# Editing a minibinder against a dioxygenase beta subunit

The starting design is a 63-residue helical minibinder that rests two helices and a long loop against the beta subunit of a bacterial aromatic-ring-hydroxylating dioxygenase.

Target: MIKREIAEDFLYMEARLIDQRKFCDWLELFTKDGIYWLPINENSKPKDHLSLIYDDDLRRRERIRRLELSPPSQAPFSSTLHVVSNVEVEAGDDDHDVVLHSVQMVYEIRGGDDRQFELGDARIFAARAEHRLRLHDTNWKIVLKRMVLLNRHIPIPNLTFII

Starting design: MTALEYAKEVARQRYGDDPEAVELAFDALDEYYEEHEDEDGIKPPIDNAFWYVEDAAEARARQ

Predicted complex (target, then binder):
């Protein structure tokens, strides 16, 4: 089981990769069977409940392709800033597995060319995060990234970024 | 609320100022959820449905 400082460093590194749009590096944080999952509510299971996002490797890569390669000409890409807090470490099934819990706040601005688009207001997304990690050689990899939005408005708004 | 009902409400919020865009999105969503059953017991996620809506709209614009 890792110390909280190392768990925090991992989560801060992931947030930095996303916010700097280093998406290929972010994809490499996952195991081949890793899942990026946004359920509708805290107690959801994939087989019993609706998900906003449930990405295996192929869908994660397609999501990144859509974010990087072909934004609509009139839909500027999002700029994000992740704030990671309340980090707790839980032991996994064995000493090669660990579960990280955190609360994340994501500030998102649909940025634009300041000559052609107005700067949008910031949107704020709060989420409870669960990262299930497995040790591969000397590196921790994500087997599950589960984000549950604290959403007071149903349905959940369009997520054109990585949360 | 069903996945289709959820997706349609998202479409209203996304395209609500353009009734033709909303109608197009609803038609694409109806088709998507009719053609995509639960794979391995996992319900089709909302966000993937909107990839289908976008692709269908682009295909129609090219006809």
């Amino acid at each position: 089981m890792i110390k909280r400082e190392i768990a925090e460093d991992f989560l801060y590194m992931e947030a930095r990769l996303i916010d700097q749009r280093k998406f290929c590096d972010w994809l490499e944080l996952f195991t081949k069977d890793g899942i990026y999952w946004l359920p509708i509510n805290e107690n959801s299971k994939p087989k019993d409940h609706l998900s906003l996002i449930y990405d295996d490797d192929l869908r994660r890569r397609e999501r990144i392709r859509r974010l990087e390669l072909s934004p609509p000409s009139q839909a500027p890409f999002s700029s994000t800033l992740h704030v990671v807090s309340n980090v707790e470490v839980e032991a996994g099934d064995d000493d090669h597995d660990v579960v990280l819990h955190s609360v994340q706040m994501v500030y998102e601005i649909r940025g634009g060319d300041d000559r052609q688009f107005e700067l949008g207001d910031a949107r704020i997304f709060a989420a409870r995060a669960e990262h299930r990690l497995r040790l591969h050689d000397t590196n921790w990899k994500i087997v599950l990234k589960r984000m549950v939005l604290l959403n007071r408005h149903i349905p959940i708004p369009n997520l054109t970024f990585i949360i | 609320m069903t996945a289709l009902e959820y997706a349609k409400e998202v479409a209203r919020q996304r395209y609500g100022d353009d009734p033709e865009a909303v109608e197009l999105a609803f038609d694409a969503l109806d088709e998507y959820y009719e053609e995509h059953e639960d794979e391995d017991g996992i319900k089709p996620p909302i966000d993937n449905a909107f990839w289908y809506v976008e692709d269908a709209a682009e295909a129609r614009a090219r006809q």

The binder's first helix lies over the target loop around P155, with Y6 reaching target I40 and L50. The binder's long loop follows a target strand, pairing with the backbone of S51 and L52. From the third helix, W51, E54 and D55 meet a target helix carrying R63 and R66.

All structures and binding effects here are computed, and confirming them would take experiments. Each design is made from, and compared with, the best one so far, called the parent.

## G41Y and I46P

With G41Y and I46P, the design ranks far worse, and the model cannot place it reliably. In the parent, G41 grazes the target, while I46 touches target L50 and L52 and forms a backbone hydrogen bond with S51. Proline has no backbone NH and could disrupt that pairing, though losing a flexible glycine may also hurt.

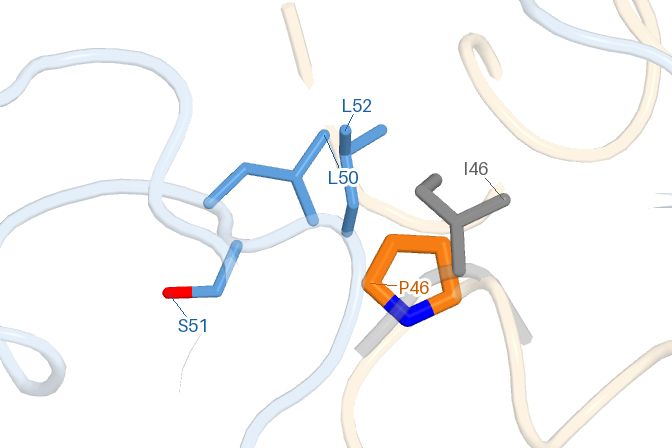
I46P beside target L50, S51 and L52, with the old side chain gray, the new one orange and target residues blue. Throughout, dashed lines are the polar contacts of just the one model drawn; the description keeps to bonds found in a majority of the models.

## E9M and I42V

Predicted affinity is essentially unchanged by E9M and I42V, so the parent stays. Methionine rests against target P155 just as glutamate does. The shorter valine trades target P46 and Y54 for K47, suggesting some freedom at this loop position.

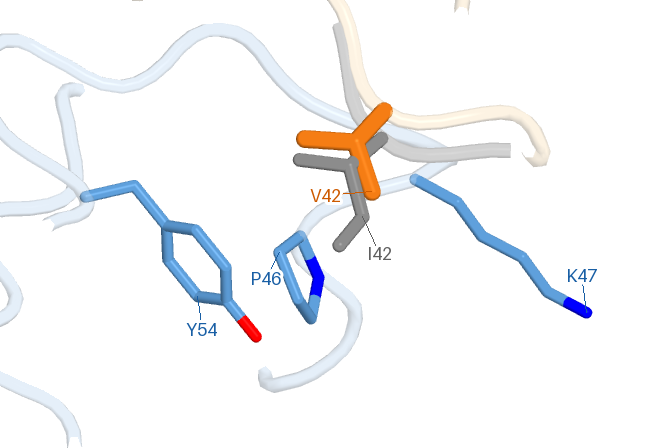
I42V with target P46, K47 and Y54.

## E54R and D55N

The design carrying E54R and D55N is expected to be a weaker binder. Both original acids form salt bridges with target R66. R54 only brushes target N158, and N55 finds no lasting partner. Replacing negative charge with positive and neutral groups beside an arginine is the likely cost.

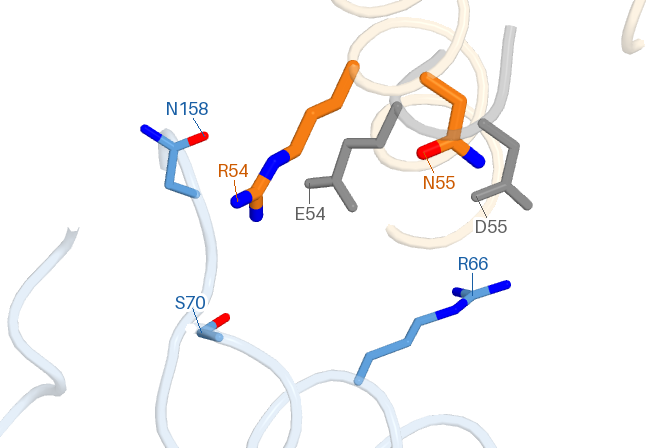
E54R and D55N with target R66, S70 and N158.

## W51Q and E54W

W51Q with E54W is strongly disfavored by the calculation, which finds no dependable binding position. The parent's W51 lies against target E62, R63 and R66, where its broad ring can cover the long side chains. The pair removes both that ring and E54's salt bridge, and either loss could matter.

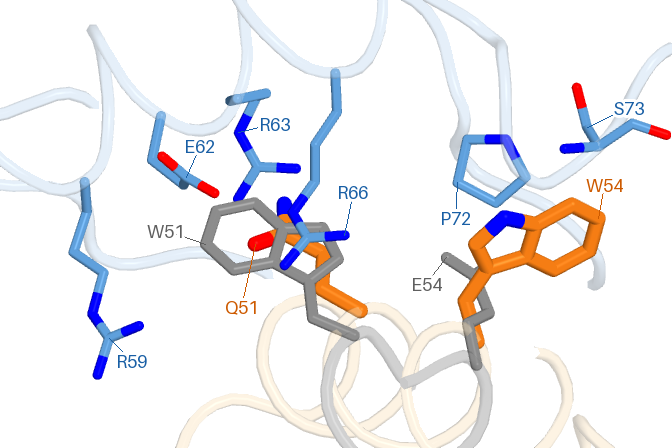
W51Q and E54W with target R59, E62, R63 and R66.

## P45M

On its own, P45M lowers predicted affinity. Proline sits against target I53 and Y54. Methionine keeps Y54 but leaves I53 for R59, and the binder's neighboring I46 loses target L50. Proline's compact, rigid ring may hold the loop in a shape that suits the strand.

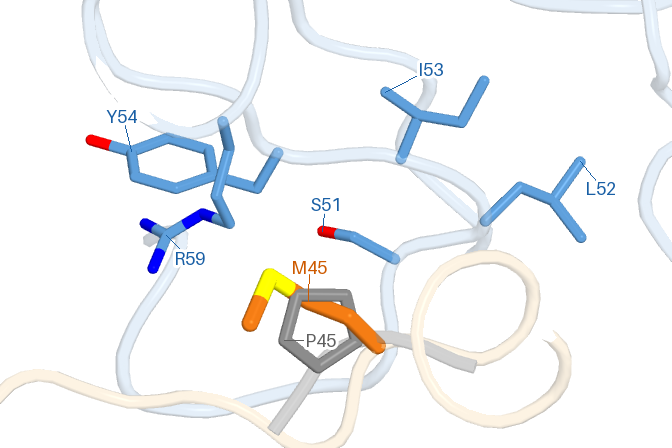
P45M with target I53, Y54 and R59.

## I42R, P45I and D55E

Combining I42R, P45I and D55E gives a much poorer predicted binder, whose placement is too uncertain to read contacts from. The edits put a charge where isoleucine meets target P46 and Y54, remove the proline, and lengthen an acid paired with target R66. Their effects cannot be separated.

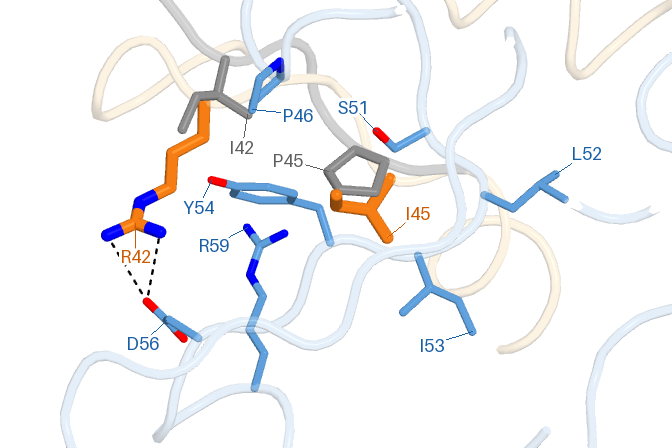
P45I and I42R with target P46, I53 and Y54.

## V10I, I42L and P45V

The design with V10I, I42L and P45V ranks worse. I10 still touches target P155 and V45 still touches target I53 and Y54, but L42 loses its hold. Keeping hydrophobic contact at 45 may not replace proline's backbone constraint, although the other edits could share the blame.

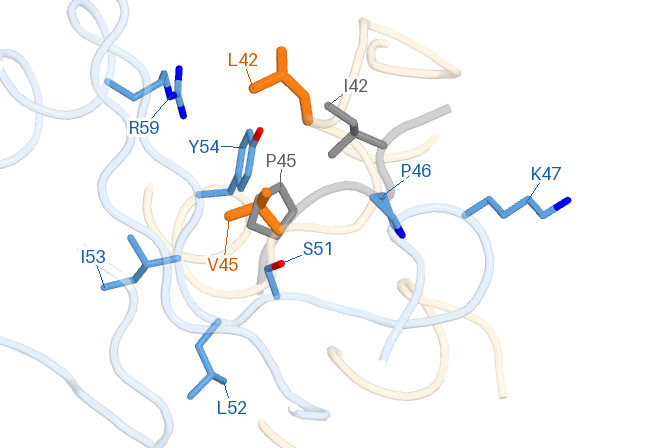
P45V and I42L with target P46, I53 and Y54.

## N48T

Predicted affinity increases with N48T, and this design becomes the parent. At the start of the third helix, asparagine lightly touches target D55 and R59. Threonine adds equally faint contacts with target L52 and R63. Its branched side chain might fit more snugly, but such light contacts do not clearly explain the gain.

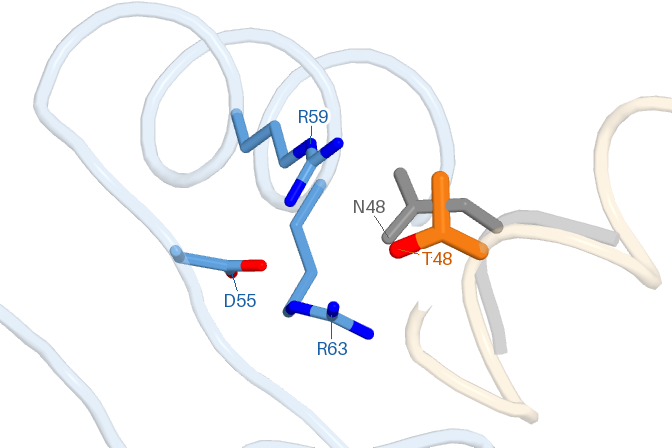
N48T with target D55, R59 and R63.

## K43E and P44I

K43E and P44I leave the ranking about level and are not kept. Lysine's slight contact with target H49 disappears, and position 44 shifts from skimming target L50 and S51 to skimming R59. Neither side chain seems to contribute much here.

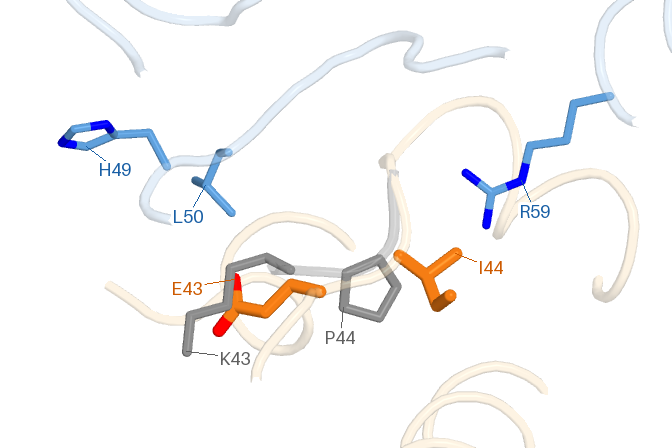
K43E and P44I with target H49, L50 and R59.

## I42V and D47F

Together, I42V and D47F make a better predicted binder, and both carry forward. D47 touches target I53 and forms a salt bridge with R63. Phenylalanine gives up that bridge, keeps the backbone bond to target L52, and nestles among L52, I53, I156, N158 and L159.

Covering this largely hydrophobic patch plausibly outweighs the lost charge pair. V42 makes only glancing contacts and was part of a neutral pair earlier, so F47 is the likelier source of the gain.

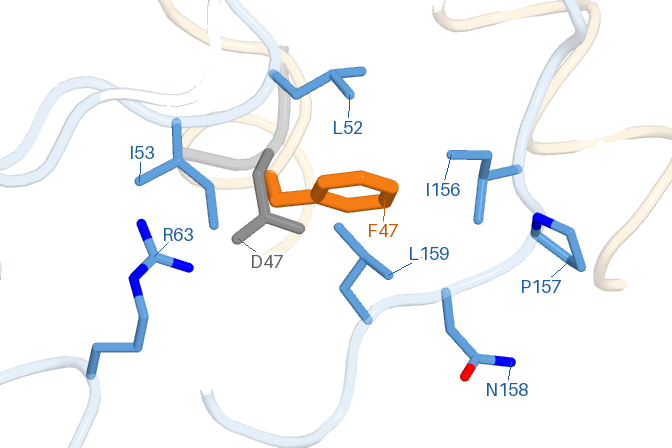
D47F with target L52, I53, R63, I156, N158 and L159.

## E37G, P44V and F47D

The calculation disfavors E37G, P44V and F47D. Position 37 has no stable contact either way, and 44 loses only a light touch on target L50. Aspartate at 47 regains the salt bridge with target R63 but abandons I156, N158 and L159, supporting the idea that the ring is worth more.

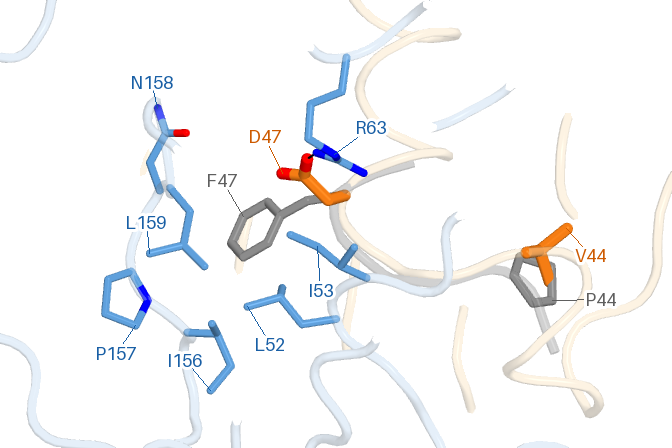
F47D and P44V with target L52, R63, I156 and L159.

## T2F, G41D and P45W

Predicted affinity falls sharply with T2F, G41D and P45W. F2 loses threonine's faint contact with target L50, while D41 grazes target K47 as glycine does. The clearest change is at 45, where bulky tryptophan leaves target S51 and I53, keeps Y54 and reaches R59, much as methionine did.

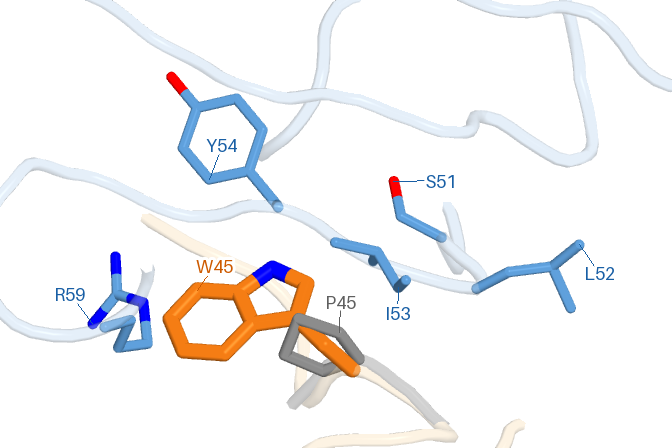
P45W with target S51, I53, Y54 and R59.

## G41P, P45T and F47Q

G41P, P45T and F47Q rank far below the parent. P41 remains peripheral, T45 adds a hydrogen bond to the backbone of target L52, and Q47 bonds to target R63. However, position 47 loses target I156, N158 and L159, and the binder's Q13 and R14 lose target P157. The polar bonds apparently cannot compensate for these losses and the altered loop.

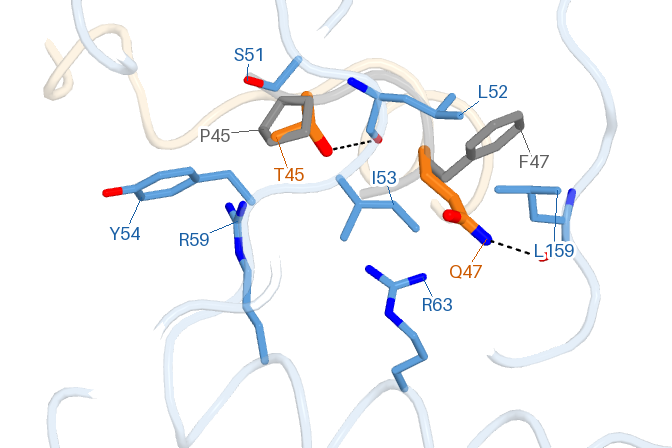
F47Q and P45T with target L52, I53, Y54, R63 and L159.

## Y6R, F47V and E58K

A much weaker binder is expected from Y6R, F47V and E58K. The parent's Y6 contacts target I40, L50, L52 and P155 and hydrogen-bonds to the backbone of R152, whereas arginine retains only I40. V47 is hydrophobic but falls short of target I156 and N158. Position 58 stays off the interface, so the two missing rings are the probable cause.

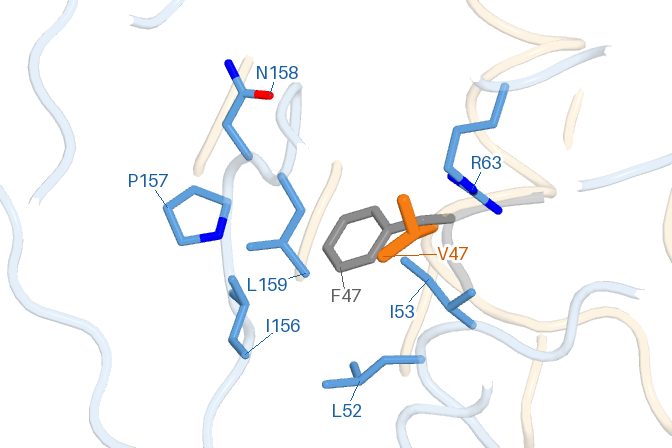
F47V with target L52, I53, I156, N158 and L159.

## Y6W and D55Q

Y6W paired with D55Q is a poorer predicted binder. Tryptophan keeps target I40, L50 and P155 and adds H153 and I154, but loses L52 and the bond to the R152 backbone. Neutral Q55 drops the salt bridge with target R66. Either lost polar interaction could explain the decline.

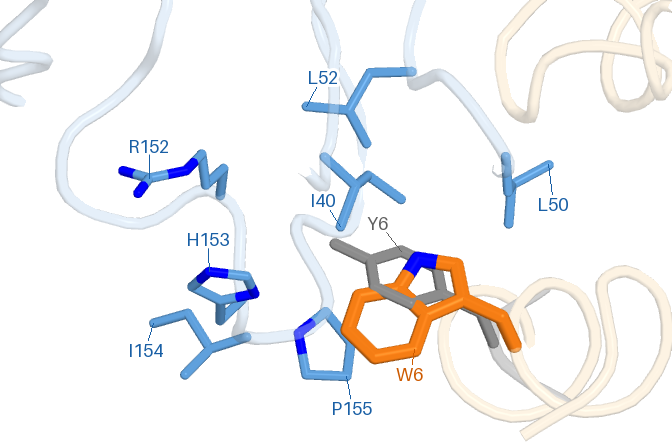
Y6W with target I40, L50, R152, H153, I154 and P155.

## E9A, K43N and A56Q

With E9A, K43N and A56Q, the design ranks better and becomes the new parent. Alanine preserves the contact with target P155. Lysine had been leaning against target D48 and H49, and asparagine instead hydrogen-bonds to the H49 backbone. Position 56 has no lasting contact before or after.

Elsewhere, the binder's V10 gains target I156 and F47 gains P157, while A3 and I46 lose target L50. The new bond and this reseating may both help, but no single edit can take the credit.

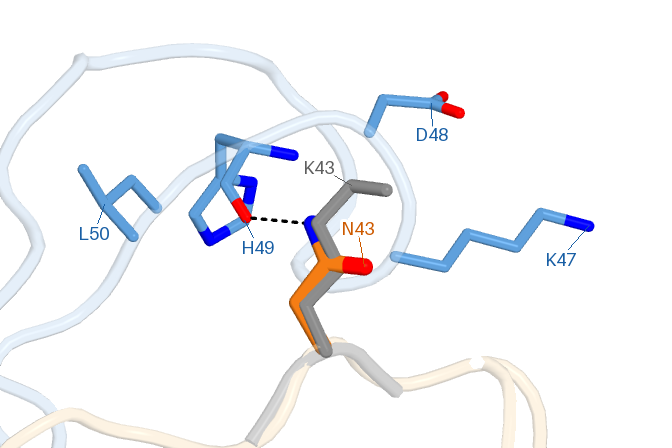
K43N with target D48, H49 and L50.

## Y6T and P45I

Y6T and P45I cause a large drop in predicted affinity. Threonine hardly reaches target L50, giving up tyrosine's broad contact and its bonds to the backbone of target R152 and I154. I45 loses target S51, and the binder's I46 loses its backbone bond with target L52. Both the helix and the loop appear less firmly seated.

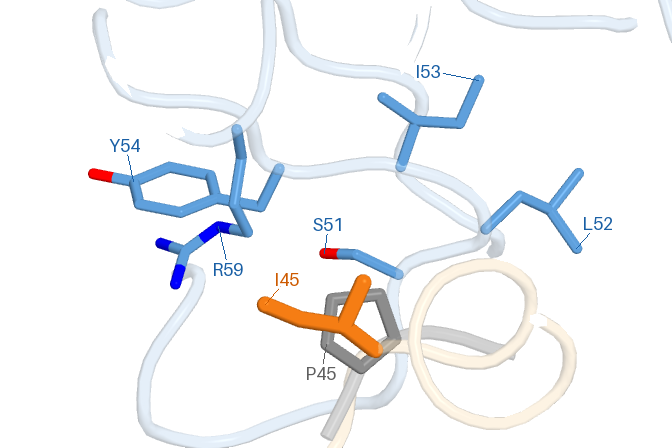
P45I with target S51, L52, I53 and Y54.

## Y6F and F47L

The calculation strongly disfavors Y6F with F47L. F6 retains target I40, L50 and P155 but loses L52 and, lacking a hydroxyl, both hydrogen bonds. L47 keeps target L52, I53 and L159 but misses I156, P157 and N158. These substitutions look conservative, yet each removes part of what the parent's side chain reaches.

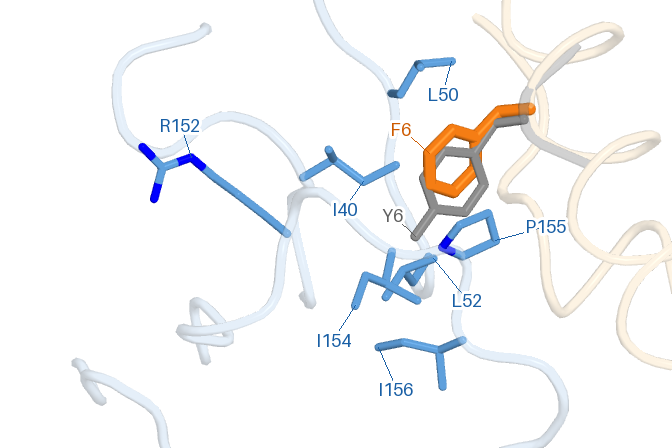
Y6F with target I40, L50, L52, R152, I154 and P155.

## V10W and N43A

The design with V10W and N43A is expected to bind far more weakly. Valine fits against target P155, I156 and P157, while tryptophan keeps only I156 and reaches L52. Nearby contacts made by the binder's Y6, A9 and R14 disappear, suggesting that the large ring displaces the helix. A43 also loses the hydrogen bond to target H49.

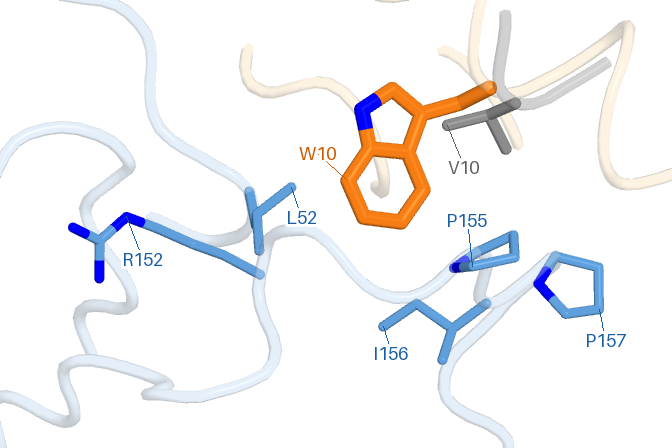
V10W with target L52, P155, I156 and P157.

## What this target wants from a binder

The best design overall carries E9A, I42V, K43N, D47F, N48T and A56Q. It ranks far better than the start, and its interface is predicted with confidence.

Final design: MTALEYAKAVARQRYGDDPEAVELAFDALDEYYEEHEDEDGVNPPIFTAFWYVEDQAEARARQ

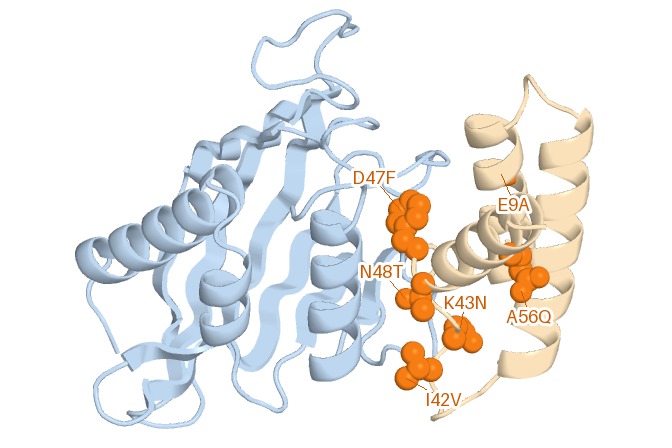
The final complex, with the target pale blue, the binder pale orange and side chains that differ from the start as orange spheres.

The predictions favor two aromatic anchors. Tyrosine at binder position 6 covers target I40, L50, L52 and P155 while bonding to the target backbone. Phenylalanine at 47 spans target L52, I53 and the stretch from I156 to L159. Nearby, a compact valine at 10 suits the target loop around P155.

Along the strand, they favor proline at binder position 45, backbone pairing through 46 and 47, and threonine at 48, with asparagine at 43 a plausible help. Against the target helix, they favor keeping W51 and the acids at 54 and 55 that face target R66.

Designs fare worse in the calculation when they replace either anchor, lose P45, put proline at 46, crowd position 10 with tryptophan or remove negative charge near target R66. Most of those edits come in combinations, so their individual costs remain inferences.